# Mutating a minibinder against a gamma-glutamylcyclotransferase family protein

A tyrosine sits in a loop of this target, flanked by prolines, and offers a binder both an aromatic ring to lean on and polar atoms for hydrogen bonding. The site around it mixes greasy side chains with acids and arginines. The target is a gamma-glutamylcyclotransferase family protein from Chloroflexineae, possibly just one domain of it, and the binder is a 71-residue minibinder. All the complexes here are models, and the binding outcomes are predicted from them, with nothing measured.

Target sequence: MRPFFVYGTLKRGQSNYARLLAGQTVSETPAWLPGAALYTAGPYPFLVRAVDLVPPGSTVFGELMEVAPAQYQPVLALLDELEDFMPGRAGNLYERVVITVQTATGPREAWVYVAGAGAEEAIRQGRLRFIAGGVW

Starting binder: FSEEVKEEARKLVEELAKKYKLDQPVSPEQAKKIREAVREDIDKALSDPLVIMETLYILKKRFPGTFIQAD

Co-folded model of the target and the binder:
């Protein structure tokens, strides 16, 4: 079961954690992703890794959520619905990808919802605001 | 968001709310079918990702029983 790296509304204390993750995880640990940046157009962020959009030294900070085996598939489906991700569909706002993130105990492969192509293009057009410091 | 993005999204949300009677409670099975149909309608009507994002945000905020499974 692959953990989820969350950096926005799914972090503990954020609006979607209580609804979707609380009580479903066996581990919730700090994690970070060097070479990434956060942008926003409002109530939630987009994570990007494209070199032209990521200032030198930029790091995104978040949490690694390990889901209990029995809840893994239901949680995966709920998060895909929340993030408007459908495999193979053009125009997804987020894409779910595997990224190696850093933790205090070493690197871990995780699911991450990154900006989809449309959101990334909007960032290049200057339509989203950069979030300095990499924390939502 | 610019006011143009918000206005365009709000207009489509009003059309979808009327078309699918989003103010009425539905079963989980009905909610899934509505979400799928709504997403197809959004794809047909909109090409600007910011308007799509704002539209989805408003739908989830105003009609959580259909667009959010929580609670």
């Amino acid at each position: 079961m692959r953990p989820f790296f969350v950096y926005g509304t799914l972090k503990r204390g954020q609006s979607n954690y209580a609804r979707l993750l609380a009580g479903q995880t066996v581990s919730e640990t700090p994690a970070w992703l060097p070479g990434a940046a956060l942008y926003t157009a409002g109530p939630y962020p987009f994570l990007v890794r494209a070199v032209d959009l990521v200032p030198p030294g930029s790091t995104v900070f978040g949490e690694l959520m390990e889901v209990a085996p029995a809840q893994y598939q239901p949680v995966l489906a709920l998060l895909d619905e929340l993030e408007d991700f459908m495999p193979g569909r053009a125009g997804n706002l987020y894409e779910r990808v595997v990224i190696t993130v850093q933790t205090a105990t070493g690197p871990r492969e995780a699911w991450v919802y990154v900006a989809g192509a449309g959101a990334e293009e909007a960032i290049r057009q200057g339509r989203l605001r950069f979030i300095a410091g990499g924390v939502w | 968001f610019s006011e143009e993005v918000k206005e365009e999204a709000r207009k489509l949300v009003e059309e979808l709310a009327k078309k699918y009677k989003l103010d009425q409670p539905v079963s989980p099975e009905q909610a899934k079918k509505i979400r799928e149909a709504v997403r197809e309608d959004i794809d047909k009507a909109l090409s600007d990702p910011l308007v799509i994002m704002e539209t989805l945000y408003i739908l989830k905020k105003r009609f959580p029983g259909t667009f959010i499974q929580a609670d």

That tyrosine is the target's Y44. The binder lays its third helix beside it, with L50, M53, L56 and Y57 facing the target. The second helix contributes R35 and R39, and both ends of the binder chain also make contact. Each candidate makes one mutation in the running best, which at first is the starting binder.

## R35E

R35, in the binder's second helix, lies against the target's E81 and forms a salt bridge with it. With glutamate in its place, predicted binding is reduced.

The model can no longer place the binder with confidence, so there are no new contacts to read. The likely cause is that an attraction between opposite charges has become a repulsion between acids.

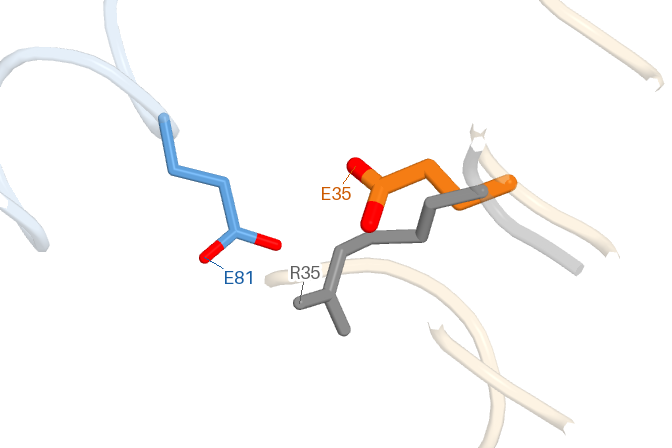
R35E beside the target's E81, with the old side chain in gray, the new one in orange and target residues in blue. Only one of the repeated predictions is pictured each time, with dashes for its possible hydrogen bonds; the text follows the consensus of the predictions, so the two can differ.

## Q69A

Q69 belongs to the binder's C-terminal loop, or tail, and rests on the target's L78. Trimming it to alanine leaves predicted affinity about the same.

A69 now sits against the target's R19, while the binder's I68 loses its contact with R19 and its R35 stops packing against the target's E81. The tail seems able to rearrange at little cost. The starting binder remains the running best.

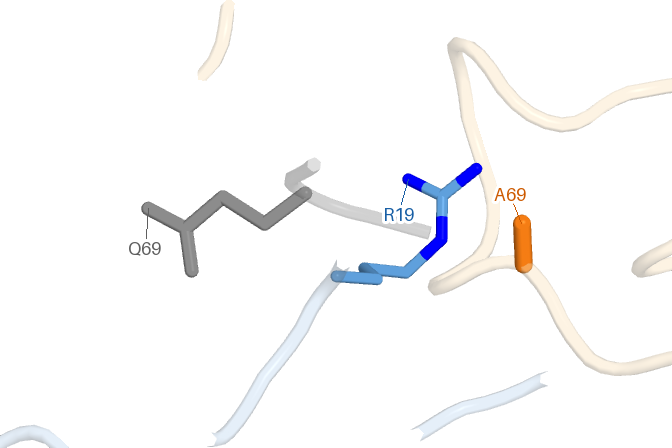
Q69A near the target's R19, with the old binder laid onto the new pose.

## D48H

The binder's D48, in the loop just before the third helix, makes a salt bridge with the target's R127. The histidine candidate scores below the running best.

Its modeled placement is unreliable. Histidine is bulkier than aspartate and mostly uncharged at neutral pH, so it is probably a poor substitute as a partner for arginine.

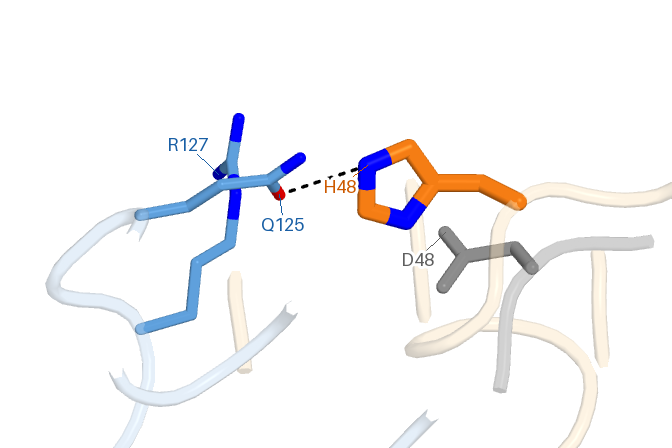
D48H with the target's Q125 and R127.

## F1Y

The binder's first residue, F1, leans on the target's A41. Tyrosine adds a hydroxyl to the ring, and predicted binding is essentially unchanged.

Y1 keeps the A41 contact and adds a backbone-to-backbone hydrogen bond with it. That bond does not use the new hydroxyl and brings no clear benefit, so F1 stays.

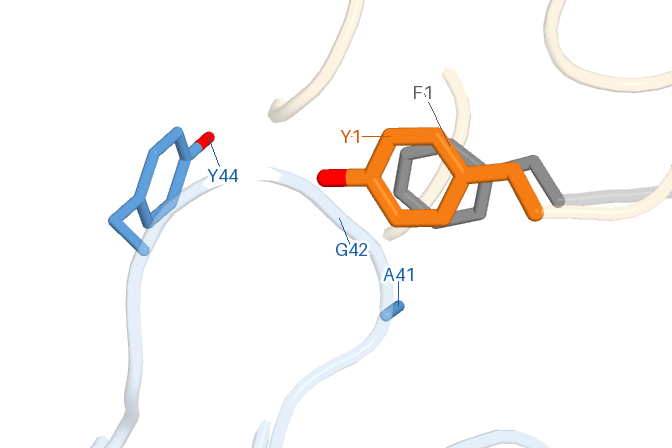
F1Y with the target's A41, G42 and Y44.

## M53Y

M53, in the binder's third helix, nestles against the target's F46 and L93, and its backbone hydrogen-bonds to the target's Y44. With tyrosine here, predicted affinity holds about level.

Y53 keeps those interactions, reaches the target's G118 and A119, and hydrogen-bonds to the A119 backbone. The binder's I68 also picks up the target's L20. There appears to be room for a ring, though the added contacts do not add up to a predicted gain. Methionine stays.

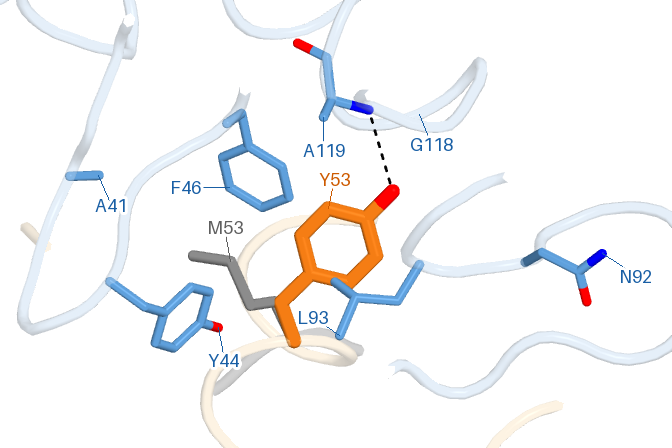
M53Y among the target's A41, Y44, F46, N92, L93, G118 and A119.

## I68K

In the binder's tail, I68 lies against the target's R19. Predicted affinity falls when it becomes lysine.

No trustworthy arrangement of the complex emerges. Isoleucine can pack along an arginine without any clash of charge, whereas lysine plausibly brings one positive group too close to another.

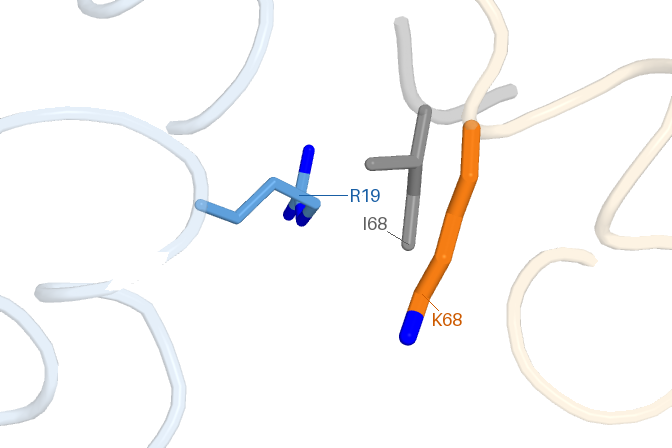
I68K next to the target's R19.

## L50D

Near the start of the third helix, the binder's L50 contacts the target's A122 and R127. An aspartate here lowers predicted affinity.

The model is unsure where this binder sits. An acid might seem a natural match for R127, but leucine probably serves as nonpolar packing, which a short, charged side chain cannot supply.

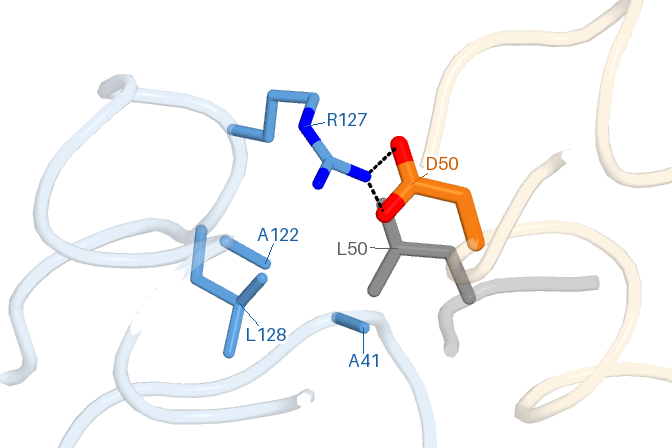
L50D with the target's A41, A122, R127 and L128.

## Q69N

This mutation shortens the binder's Q69, which rests on the target's L78, by one carbon while keeping its amide. The candidate scores about level with the running best.

N69 only grazes L78. As with alanine, the result suggests that the glutamine's contact with L78 contributes little in the starting binder. The mutation is not kept.

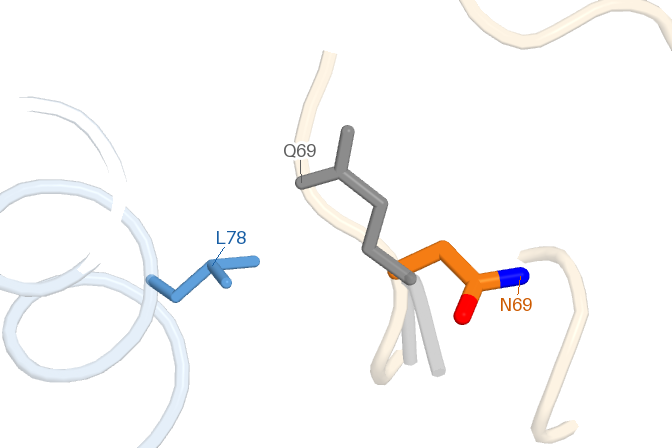
Q69N beside the target's L78.

## L50E

Glutamate now replaces the binder's L50, the leucine against the target's A122 and R127. Predicted binding is reduced.

Again the complex cannot be modeled with confidence. Glutamate reaches farther than aspartate and also loses out, which points to the charge, or the loss of leucine's greasy surface, more than to length.

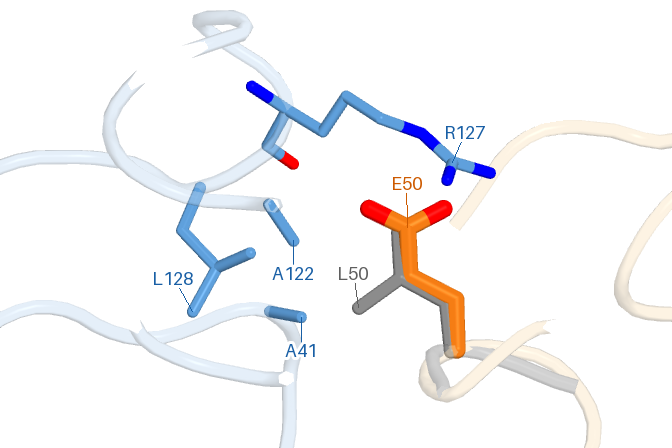
L50E laid onto the earlier design's pose, with the target's A41, A122, R127 and L128.

## I52V

I52, in the binder's third helix, just brushes the target's L93. Valine is one carbon smaller, and predicted affinity barely moves.

V52 has no consistent contact with the target. Giving up so marginal a contact apparently costs little, but it gains nothing either, and isoleucine stays.

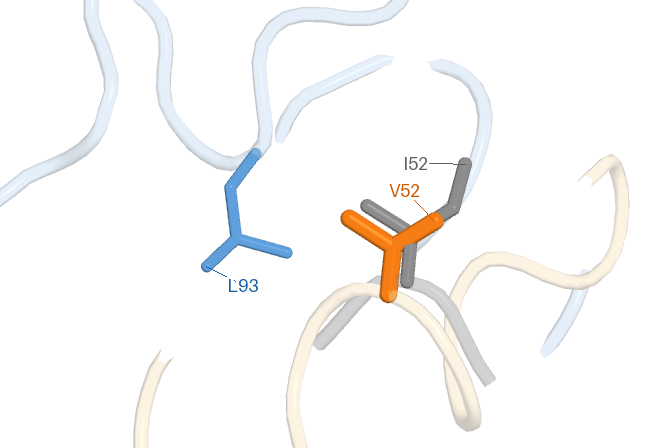
I52V near the target's L93.

## R39K

From the second helix, the binder's R39 forms a salt bridge with the target's D84 and hydrogen-bonds to the backbone of its G91. It packs against D84 and also against the target's R89, despite their like charge. With lysine, predicted affinity is lower.

The binder's position becomes uncertain even though the positive charge is preserved. Arginine's broad, flat guanidinium group can donate hydrogen bonds in several directions and stack against another arginine. Lysine's single amine probably cannot cover all those roles.

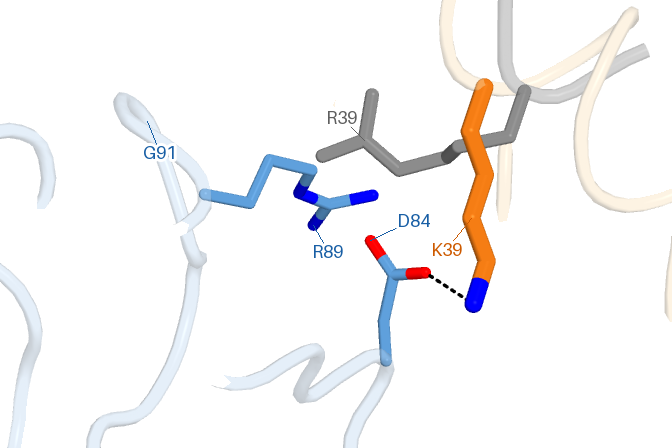
R39K with the target's D84, R89 and G91.

## A70V

A70, next to last in the binder's tail, makes no lasting contact with the target. On changing it to valine, predicted affinity rises.

V70 lightly touches the target's N16, R19 and L82, and the binder's I68 comes off R19. These contacts are too faint to explain the gain well, though the branched side chain may help the tail settle differently. A70V is carried forward in the new running best.

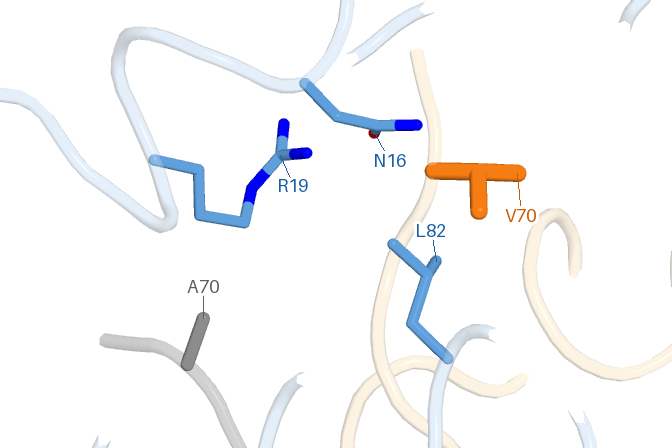
A70V with the target's N16, R19 and L82, the old binder laid onto the new pose.

## F1Y with V70 in place

In the new running best, the binder's F1 both packs against the target's A41 and shares a backbone-to-backbone hydrogen bond with it. On this background, the tyrosine candidate scores below the running best.

Y1 retains the packing but lacks the hydrogen bond. The same mutation was neutral earlier, so its effect appears to depend on context, and the contacts offer no firm explanation.

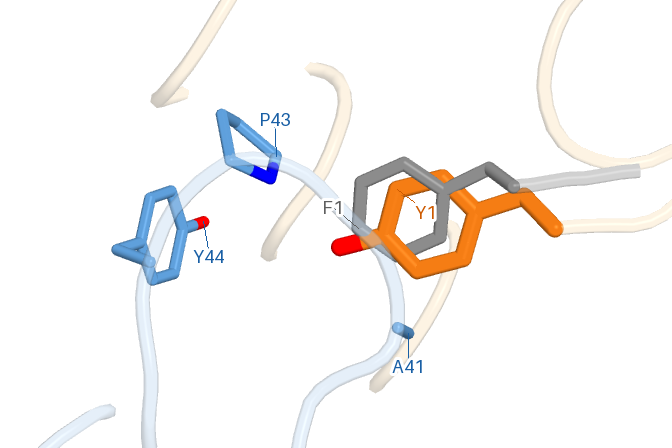
F1Y with the target's A41, P43 and Y44.

## Q69L

With V70 beside it, the binder's Q69 now lies against the target's R19 and hydrogen-bonds to it through its own backbone. Leucine at this position reduces predicted binding.

L69 makes only glancing contact with the target's L78 and E81, and the binder's I68 returns to R19. Alanine and asparagine were tolerated before A70V, so the cost may come from upsetting the tail's new arrangement more than from a strict need for glutamine.

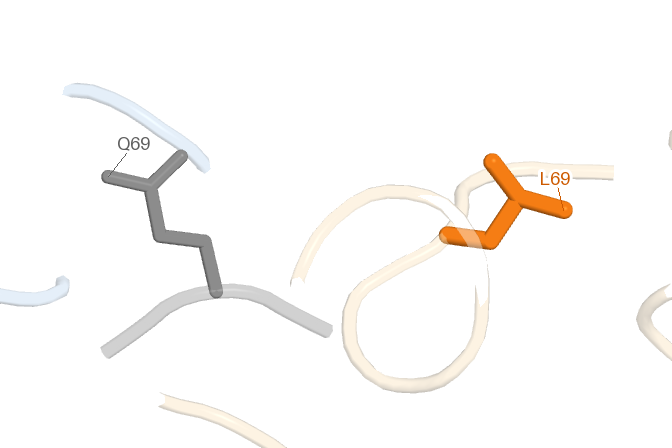
Q69L with the old binder laid onto the new pose, and no target residue close enough to be drawn.

## M53R

In the running best, the binder's M53 packs against the target's Y44, F46 and L93 and keeps its backbone hydrogen bond to Y44. Predicted affinity falls sharply with arginine.

The model finds no convincing way to seat the binder. Since tyrosine was accepted here, bulk alone is an unlikely cause. More probably, this aromatic and aliphatic patch penalizes a buried charge.

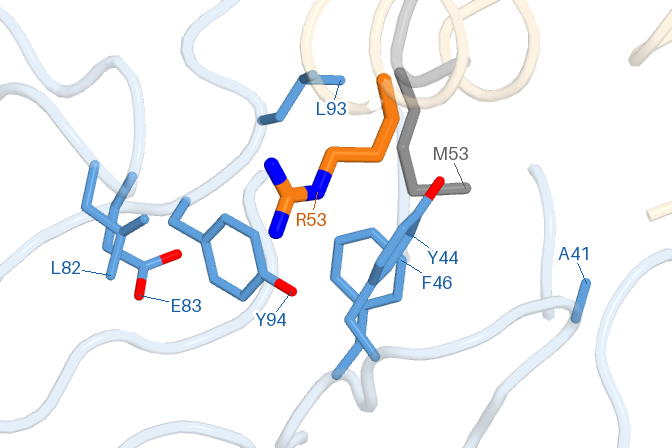
M53R among the target's A41, Y44, F46, L82, E83, L93 and Y94.

## L56Q

One helical turn along, the binder's L56 rests against the target's D84; in the starting complex it also touched the target's L93. The glutamine candidate scores far below the running best.

Its binding geometry is left in doubt. Although the neighbor is an acid, the leucine probably forms part of the helix's continuous nonpolar face, and a polar amide would interrupt it.

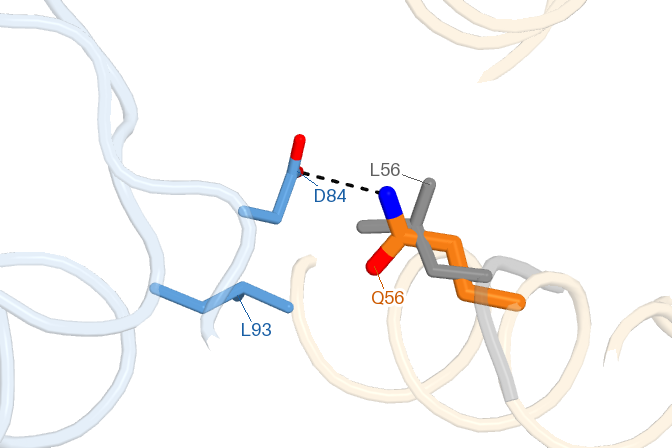
L56Q with the target's D84 and L93.

## D48E

The binder's D48 still forms its salt bridge with the target's R127. Glutamate keeps the charge and adds one carbon, and predicted binding is greatly reduced.

No dependable model of the complex results. Together with the histidine candidate, this suggests that both charge and geometry matter. Aspartate often caps the start of a helix, so it may also be supporting the binder's own third helix.

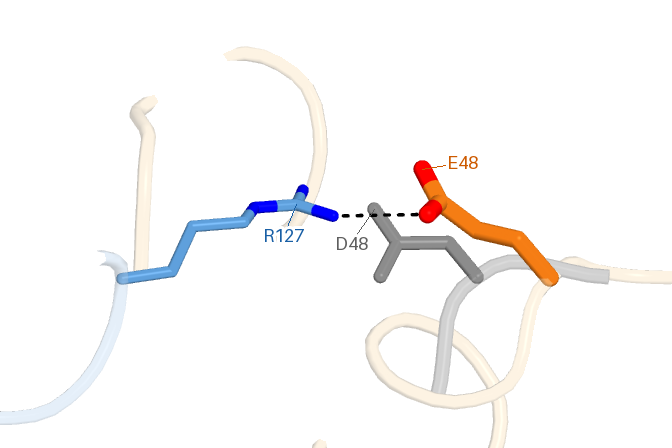
D48E opposite the target's R127.

## F1M

The binder's F1, with its packing and backbone hydrogen bond to the target's A41, now becomes methionine. Predicted binding is improved.

M1 keeps the packing without the hydrogen bond. Tyrosine lost that same bond and fared worse, so the bond cannot be what decides between them. A flexible, nonpolar side chain may fit here more easily than a ring, but the contacts do not show why. F1M joins A70V in the running best.

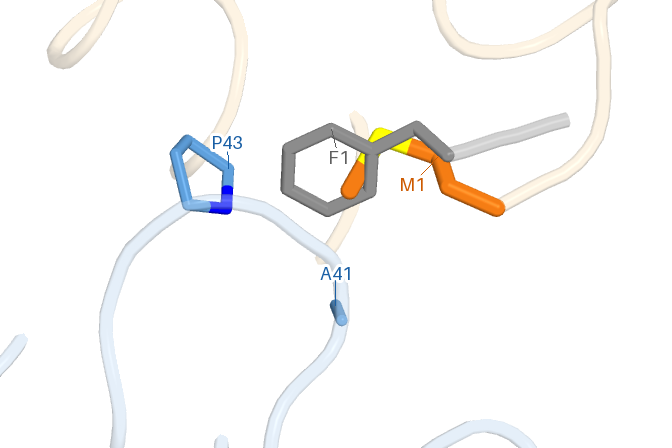
F1M with the target's A41 and P43.

## K60R

K60, late in the binder's third helix, lies against the target's L82 in the running best. With arginine, predicted affinity is higher.

R60 keeps that packing and hydrogen-bonds to the backbones of the target's E81 and L82. Its guanidinium group is well suited to bridging neighboring carbonyl oxygens, which likely accounts for some of the gain.

Other contacts shift too. The binder's I52, M53 and I68 gain packing against the target's L93, A41 and E81, respectively, while its R35 and V70 lose packing against the target's E81 and L78. K60R is carried forward.

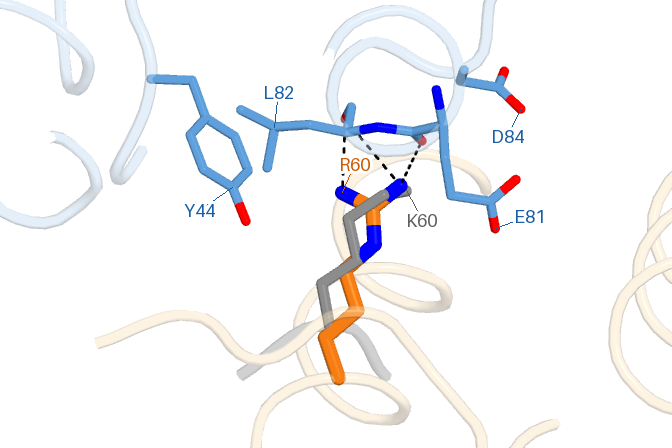
K60R with the target's Y44, E81, L82 and D84.

## The design with F1M + K60R + A70V

The best design overall carries F1M + K60R + A70V. Its predicted affinity is far higher than the starting binder's, and its interface is modeled with confidence.

Final binder: MSEEVKEEARKLVEELAKKYKLDQPVSPEQAKKIREAVREDIDKALSDPLVIMETLYILRKRFPGTFIQVD

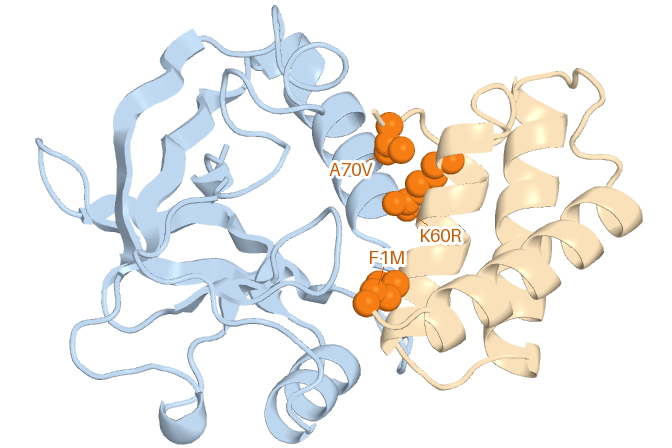
The whole final complex, with the target in pale blue, the binder in pale orange and the side chains that differ from the start as orange spheres.

## What this target wants from a binder

The predictions favor a largely nonpolar helix face against the target's A41, Y44, F46, L93 and L128. On the binder, that means leucine at 50 and 56 and methionine at 53, where tyrosine is also tolerated. The binder's Y57 packs against the target's P43 and Y44 but was never varied. Acids at 50, arginine at 53 and glutamine at 56 are best avoided.

Around that face, the models prefer specific charged residues. The binder's R35 pairs with the target's E81, R39 with D84, and D48 with R127, while R60 engages the backbone of the target's E81 and L82. Matching the charge is not enough: arginine is favored over lysine at 39 and 60, and aspartate over glutamate at 48.

At the ends of the binder, the predictions favor methionine at 1, valine at 70 and isoleucine over lysine at 68. Position 69 accepts smaller residues in the starting binder, but with V70 present, glutamine is preferred to leucine. These terminal contacts shift from model to model, so a mutation there is best judged in the design that will carry it.